The target was glucosamine 6-phosphate N-acetyltransferase from Harpellales.

Target sequence: MRSGELLYDEELLRSELLSIVPPGYKIRPLSIHDYKKGLMECLESLTVIGNVTEQMFVERFLKMKSKGSYYVTVVVDEVKDKIVATGTLFNEFKFVRSCGTVGHIEDIAVHKDYQGKKLGAIIINNLKNIAIKIQCYKITLNCNNDNIRFYEKCGFSLKDNQMTLYLNGTQKL

Starting minibinder sequence: MTIFEKMVKLIQASYRGEEIDEEEVLRVLKEAKEATEPDPFRDLLIMFLEDILEEVREKKAAAQ

Predicted structure:
Amino acid sequence: MRSGELLYDEELLRSELLSIVPPGYKIRPLSIHDYKKGLMECLESLTVIGNVTEQMFVERFLKMKSKGSYYVTVVVDEVKDKIVATGTLFNEFKFVRSCGTVGHIEDIAVHKDYQGKKLGAIIINNLKNIAIKIQCYKITLNCNNDNIRFYEKCGFSLKDNQMTLYLNGTQKL
Amino acid sequence: MTIFEKMVKLIQASYRGEEIDEEEVLRVLKEAKEATEPDPFRDLLIMFLEDILEEVREKKAAAQ
């Protein structure tokens, strides 16, 4: 896979992580070609996907790449050539903390048929390693109550509350 | 071998379906947990080894 087709530079991957990915699987940055590899099916377990066409996917990919603060990582089943886990790190620039940055973990999904292989923990570890390399002073995420213990095992602590306002009649879920 | 290499070796052996010695997992976990510097990769490997330990113990219980 050519580096120009990846959302972010593979050098941000911690090479030691590759040694503990299950056999037959690969972890890598999102590719501009990944729409046809089942990315939307993998994300269905999280929320409403809507009608996402390949053109919409490519336009969003290019926008993320152009802005440079998005790190979307996938795990691929190499036998089926199918995305089976994904996660996003978004890097927020701030003035506070001496112009520091905050990493936001979003959209962690593991395909329903690929549970129990620790793919979620592997993705989260990849995103934590990227956040360290780009010098985030903290990483934050939101999760439902059922996932608090999982994220605590991943080293996160429960802090603060999320406040949400849905706009223009968007349905709460 | 470094502690990271010891942990990776056990994880890879588990993927291959090899028999894993409970006492070896316990020794490696003890050494890994003695580290004081934060390292998310070490924390991930510890999580994997704790699951391997549980699997080894369940196999022993089922065989009795």

All structures and outcomes were computed rather than measured, each effect being judged by comparing predicted interfaces.

The first variant, Asp51 to Tyr in helix 3 of the binder, was predicted to bind far worse than the starting design, which remained the baseline. Asp51 had both rested against target Lys118 and formed a salt bridge with it. Tyrosine kept the contact but could not supply the charge, and the salt bridge from binder Asp39 to target Arg14 also disappeared. This suggested that Lys118 was best met by an acidic side chain.

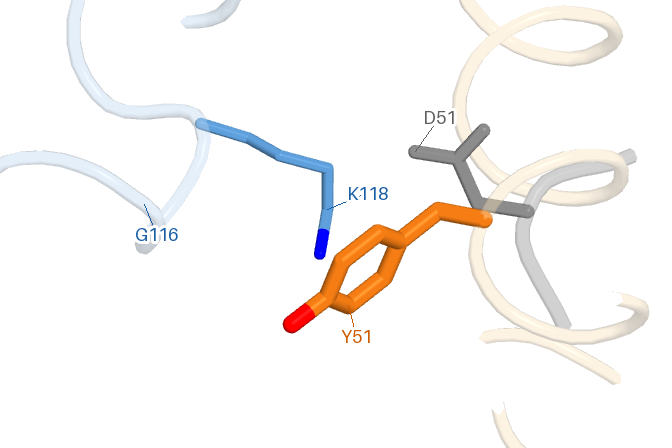
Binder Asp51 to Tyr beside target Gly116 and Lys118, with the old side chain in gray, the new one in orange and target residues in blue. In every panel, a dashed line is a polar contact in that particular model; only those that persist from model to model count as bonds in the text.

Changing Tyr15 to Phe in binder helix 1 gave a much poorer predicted binder. Tyr15 had lain across the target stretch from Ile20 to Pro23 and hydrogen-bonded to the backbone of Ile20. Phenylalanine still covered Val21, Pro22 and Pro23, but lost both the bond and the packing with Ile20. Since the two side chains differ only by a hydroxyl, that group probably helped to anchor the helix.

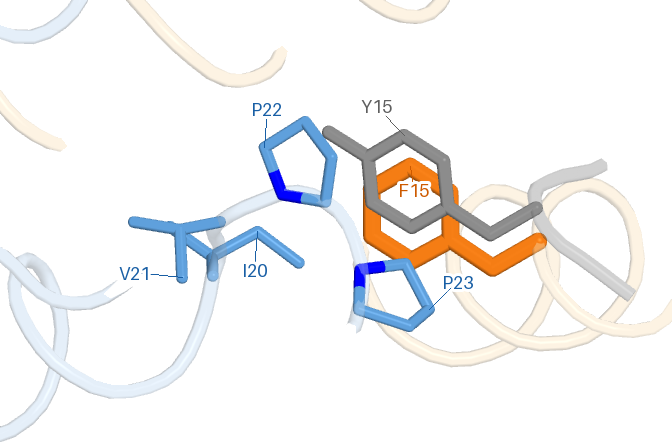
Binder Tyr15 to Phe with target Ile20, Val21, Pro22 and Pro23.

The Leu44 to Lys variant, altered in helix 3, underperformed the baseline in silico by a wide margin. Leucine had sat against target Ala121 and Asn125. The variant could not be placed reliably on the target, so its contacts were unknown, although the cost of burying a charge in place of a hydrophobic side chain was a plausible cause.

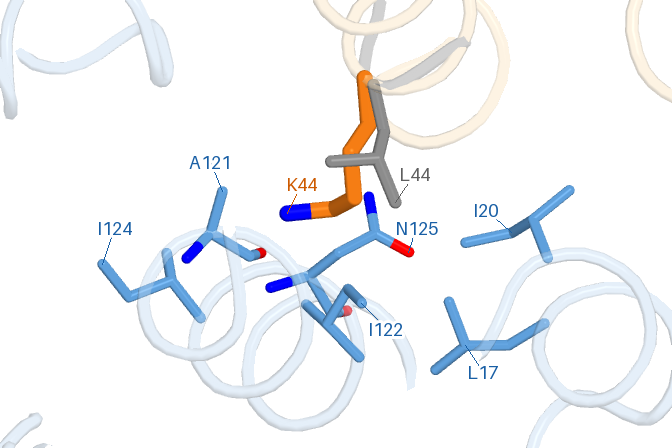
Binder Leu44 to Lys, superimposed on the baseline pose, among target Leu17, Ile20, Ala121, Ile122, Ile124 and Asn125.

In the same helix, Phe48 to Val was expected to reduce affinity and was not kept. The phenyl ring had reached target Ile20, Lys118 and Ile122, whereas the short valine only grazed Ile20. Binder Leu44 picked up contacts with Ile20 and Ile122, and binder Asp43 formed a salt bridge with target Lys128, but these apparently did not make up for the ring.

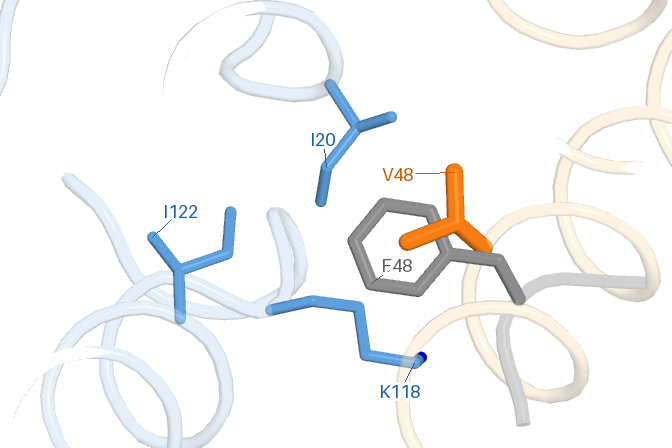
Binder Phe48 to Val facing target Ile20, Lys118 and Ile122.

With Ile11 to Tyr in helix 1, the design was predicted to bind worse than the baseline. Tyrosine retained the packing against target Ile20 and added a hydrogen bond to its backbone. However, binder Tyr15 lost its own bond and packing with that residue, and binder Val8 shifted from Ile20 to target Ser19. The two tyrosines seemed to compete for one site, so the new bond came at the expense of an existing one.

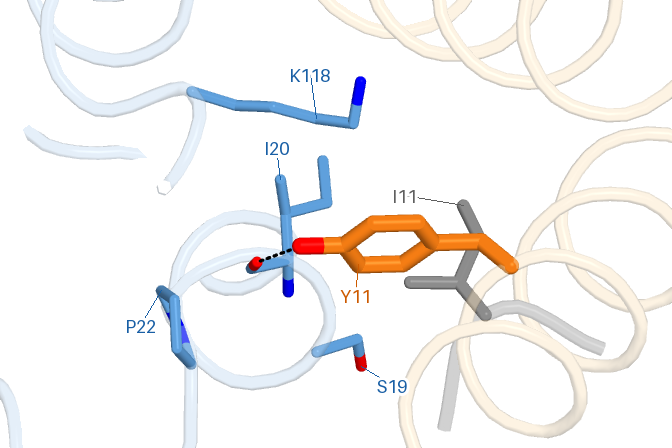
Binder Ile11 to Tyr near target Ser19, Ile20, Pro22 and Lys118.

The substitution Tyr15 to Lys was expected to reduce affinity greatly, leaving the baseline unchanged. Lysine hydrogen-bonded to the target backbone at Ser19 and Val21 instead of Ile20, and touched Ser19, Ile20 and Pro23, but gave up the packing against Val21 and Pro22. Taken with the phenylalanine variant, this implied that the position needed the ring and the hydroxyl together.

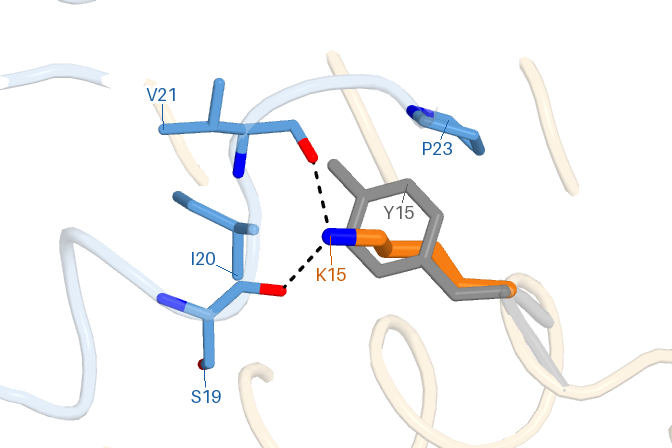
Binder Tyr15 to Lys with target Ser19, Ile20, Val21 and Pro23, the earlier binder being superimposed on the new pose.

Phe4 to Met, near the start of helix 1, produced a better predicted binder, which became the baseline. Both side chains made only glancing contact with target Arg14, and the sole gain lay elsewhere, between binder Met47 and target Ala121. The contacts offered no clear explanation for the improvement.

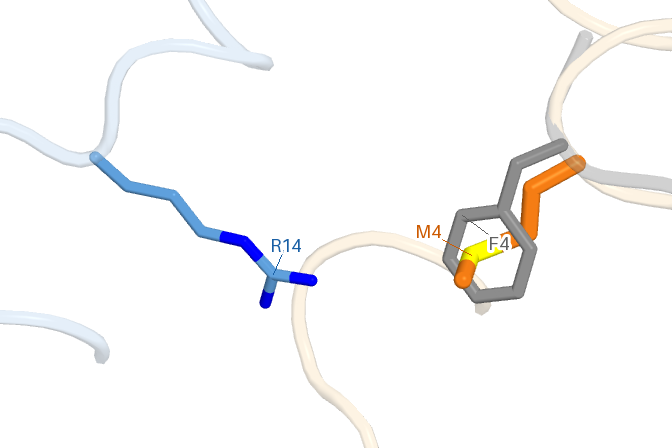
Binder Phe4 to Met near target Arg14.

On the Met4 baseline, Phe48 to Tyr was predicted to bind far worse and was discarded. The ring still met target Ile20 and Lys118 but no longer touched Ile122. A hydroxyl was probably hard to accommodate in this largely nonpolar site. Valine had also lost Ile122, consistent with a preference for a side chain both large and hydrophobic.

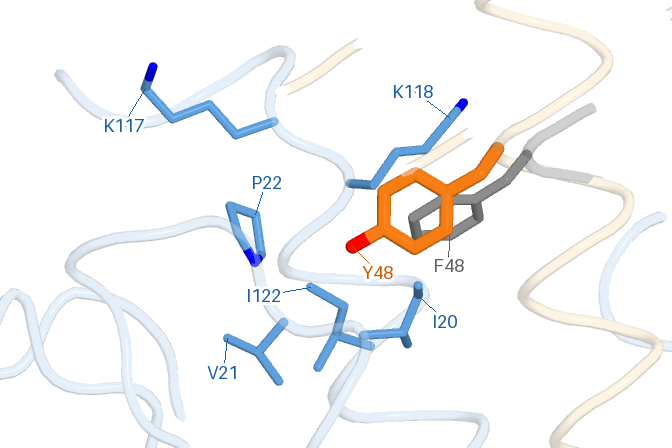
Binder Phe48 to Tyr among target residues including Ile20, Lys118 and Ile122.

A variant combining Gln12 to Asn in helix 1 with Asp43 to His in helix 3 strongly underperformed in silico, and neither substitution was retained. The shorter asparagine lost the hydrogen bond that glutamine had made to the backbone of target Ser19. Asp43 had lacked a stable partner, whereas histidine lay against target Lys153 and bonded to its backbone. Binder Asp39 also lost its salt bridge with target Arg14. The decline could not be assigned to either substitution alone.

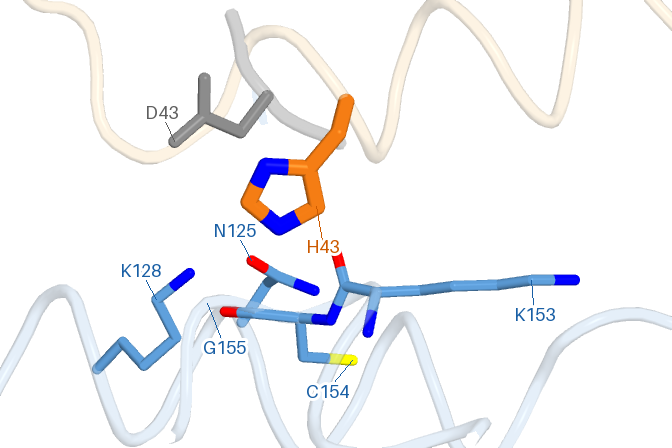
Binder Asp43 to His with target Asn125, Lys128, Lys153, Cys154 and Gly155.

Ile11 to Val was predicted to bind about as well as the baseline, which stayed in place. Valine preserved the contact with target Ile20, although binder Leu45 lost its own contact with that residue. A smaller branched hydrophobic side chain thus appeared sufficient at position 11, where the bulky tyrosine had disturbed its neighbours.

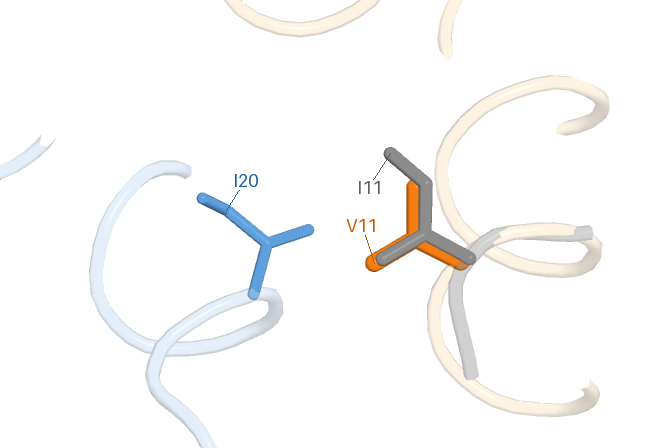
Binder Ile11 to Val against target Ile20.

Together, Leu45 to Lys and Ala63 to Ser, both in helix 3, made a far poorer predicted binder than the baseline. Leu45 had touched target Ile20, while lysine found no lasting partner, and position 63 had none before or after. Binder Val8 also left Ile20. A charge beside this hydrophobic cluster may have been unfavorable, but the two substitutions were not tested separately.

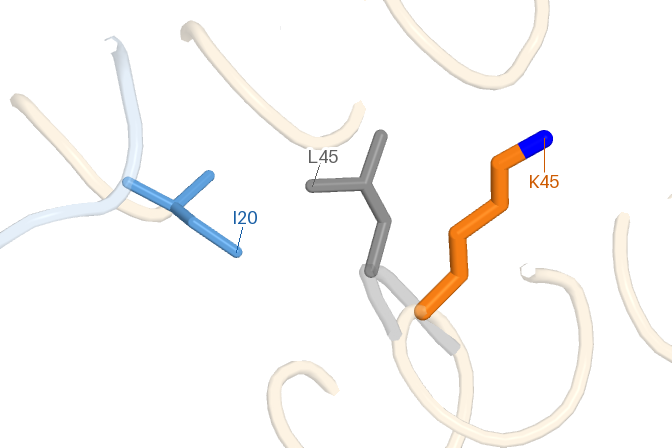
Binder Leu45 to Lys near target Ile20.

Asp51 to Glu left the expected affinity essentially unchanged and was not carried forward. Glutamate maintained both the packing and the salt bridge with target Lys118, while binder Met47 lost contact with target Ala121. Set against the tyrosine variant, this suggested that charge mattered more here than exact side-chain length.

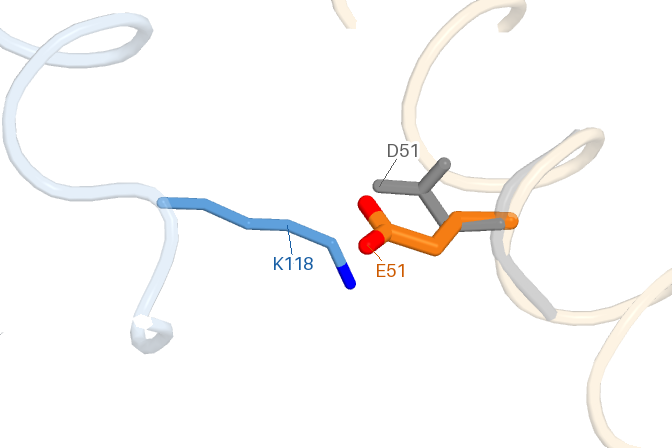
Binder Asp51 to Glu beside target Lys118.

The Leu45 to Ile variant outperformed the baseline in silico, and Ile45 was carried forward with Met4. Unlike leucine, isoleucine made no consistent contact with target Ile20 or any other target residue. Elsewhere, binder Met4 and Val8 settled against target Glu16, although binder Glu5 also came close to that like charge, and binder Asp39 lost its salt bridge with target Arg14. These mixed changes did not readily explain the gain, which may have reflected a shift in how the binder sat on the target.

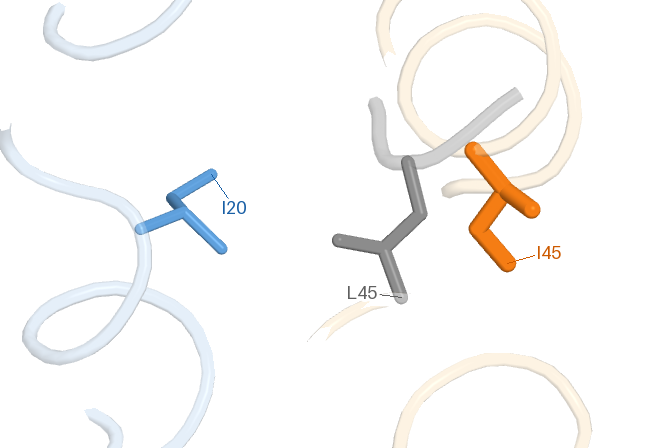
Binder Leu45 to Ile near target Ile20.

Pairing Phe41 to Met, in the loop before helix 3, with Leu44 to Trp was expected to reduce affinity sharply, and the pair was dropped. In the baseline, Phe41 had spanned target Leu17, Asn125, Lys128, Asn129 and Ile132, and methionine lost the last two. Tryptophan added target Leu17, Ala121 and Ile122 to leucine's contacts with Ile20 and Asn125, but binder Met47 lost target Lys118 and Ala121. Either the missing phenyl ring or crowding by the indole could have been responsible.

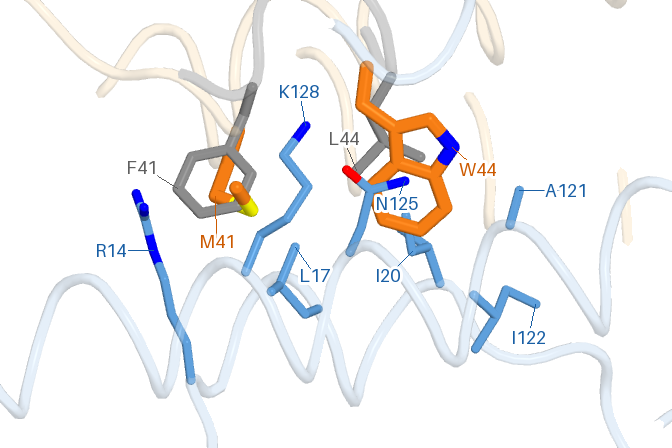
Binder Phe41 to Met and Leu44 to Trp among target residues including Leu17, Ile20, Ala121, Ile122, Asn125 and Lys128.

Ile11 to Val combined with Asp43 to Glu was expected to enhance affinity, and both entered the baseline. Valine again kept the contact with target Ile20. Asp43 had by then come to rest against target Cys154 and Gly155, whereas glutamate touched Lys153 and Gly155. Because valine alone had been neutral on an earlier baseline, the longer reach of glutamate towards a lysine was a possible explanation, but no salt bridge was seen and Glu43 was never tested alone.

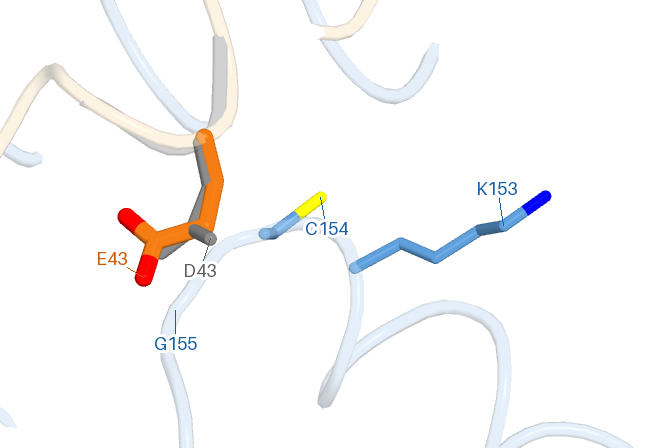
Binder Asp43 to Glu with target Lys153, Cys154 and Gly155.

The loop substitution Pro40 to Asp performed on a par with the baseline in silico and was not adopted. Both residues touched target Ile132 and used their own backbone to hydrogen-bond to target Lys128, and binder Glu43 gained a contact with target Cys154. Reliance on a main-chain bond may explain why such different side chains were tolerated.

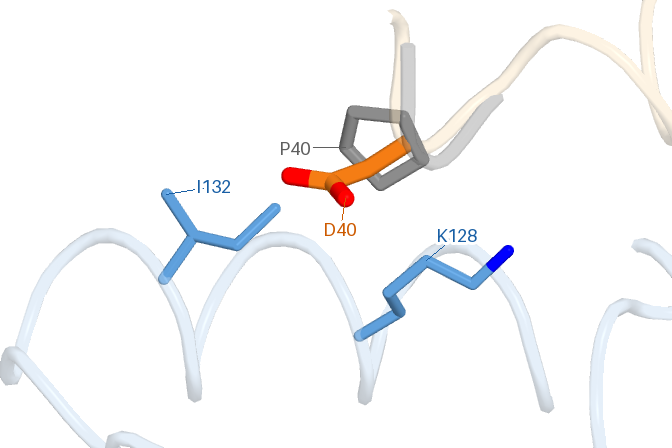
Binder Pro40 to Asp beside target Lys128 and Ile132.

The best design overall carried Phe4 to Met, Ile11 to Val, Asp43 to Glu and Leu45 to Ile. It was predicted to bind far better than the starting design, and its interface was modelled with confidence.

Final sequence: MTIMEKMVKLVQASYRGEEIDEEEVLRVLKEAKEATEPDPFRELIIMFLEDILEEVREKKAAAQ

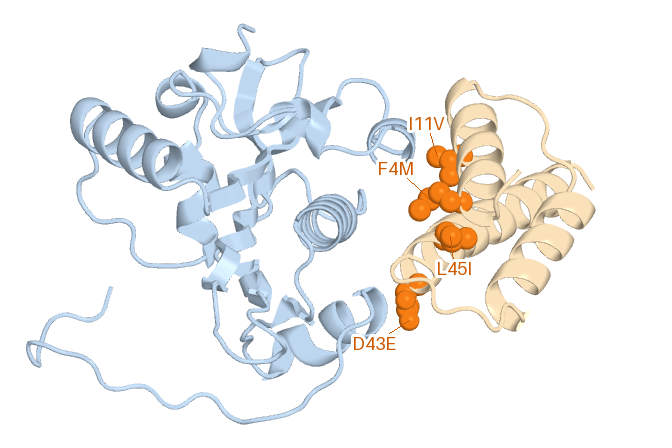
The whole final complex, with the target in pale blue, the binder in pale orange and the side chains that differ from the start as orange spheres.

Taken together, the predictions favored a binder that surrounded target Ile20 with hydrophobic side chains, here Met7, Val11, Leu44 and Phe48, and added specific polar contacts alongside them. Binder position 15 called for tyrosine, with its ring over target Ile20 to Pro23 and a hydrogen bond to the backbone. Position 48 called for phenylalanine reaching target Ile122, position 51 for either acidic residue opposite target Lys118, and position 11 for a compact branched side chain. Binder Phe41 and Leu44 covered the target helix around Asn125 and were best left in place, although the evidence for Phe41, like that for Glu43, came from a paired substitution. Met4 and Ile45 were favored for reasons the contacts left unclear, and position 40 accepted proline or aspartate.

The predictions disfavored removing the hydroxyl or ring of binder Tyr15, shrinking Phe48 or adding a hydroxyl to it, placing tyrosine at position 11 or 51, and placing lysine at position 44. Paired substitutions also cast doubt on Asn12, Met41, His43, Trp44 and Lys45 in the binder. New contacts were no guarantee of better predicted binding, particularly when they displaced those of a well-placed neighbour.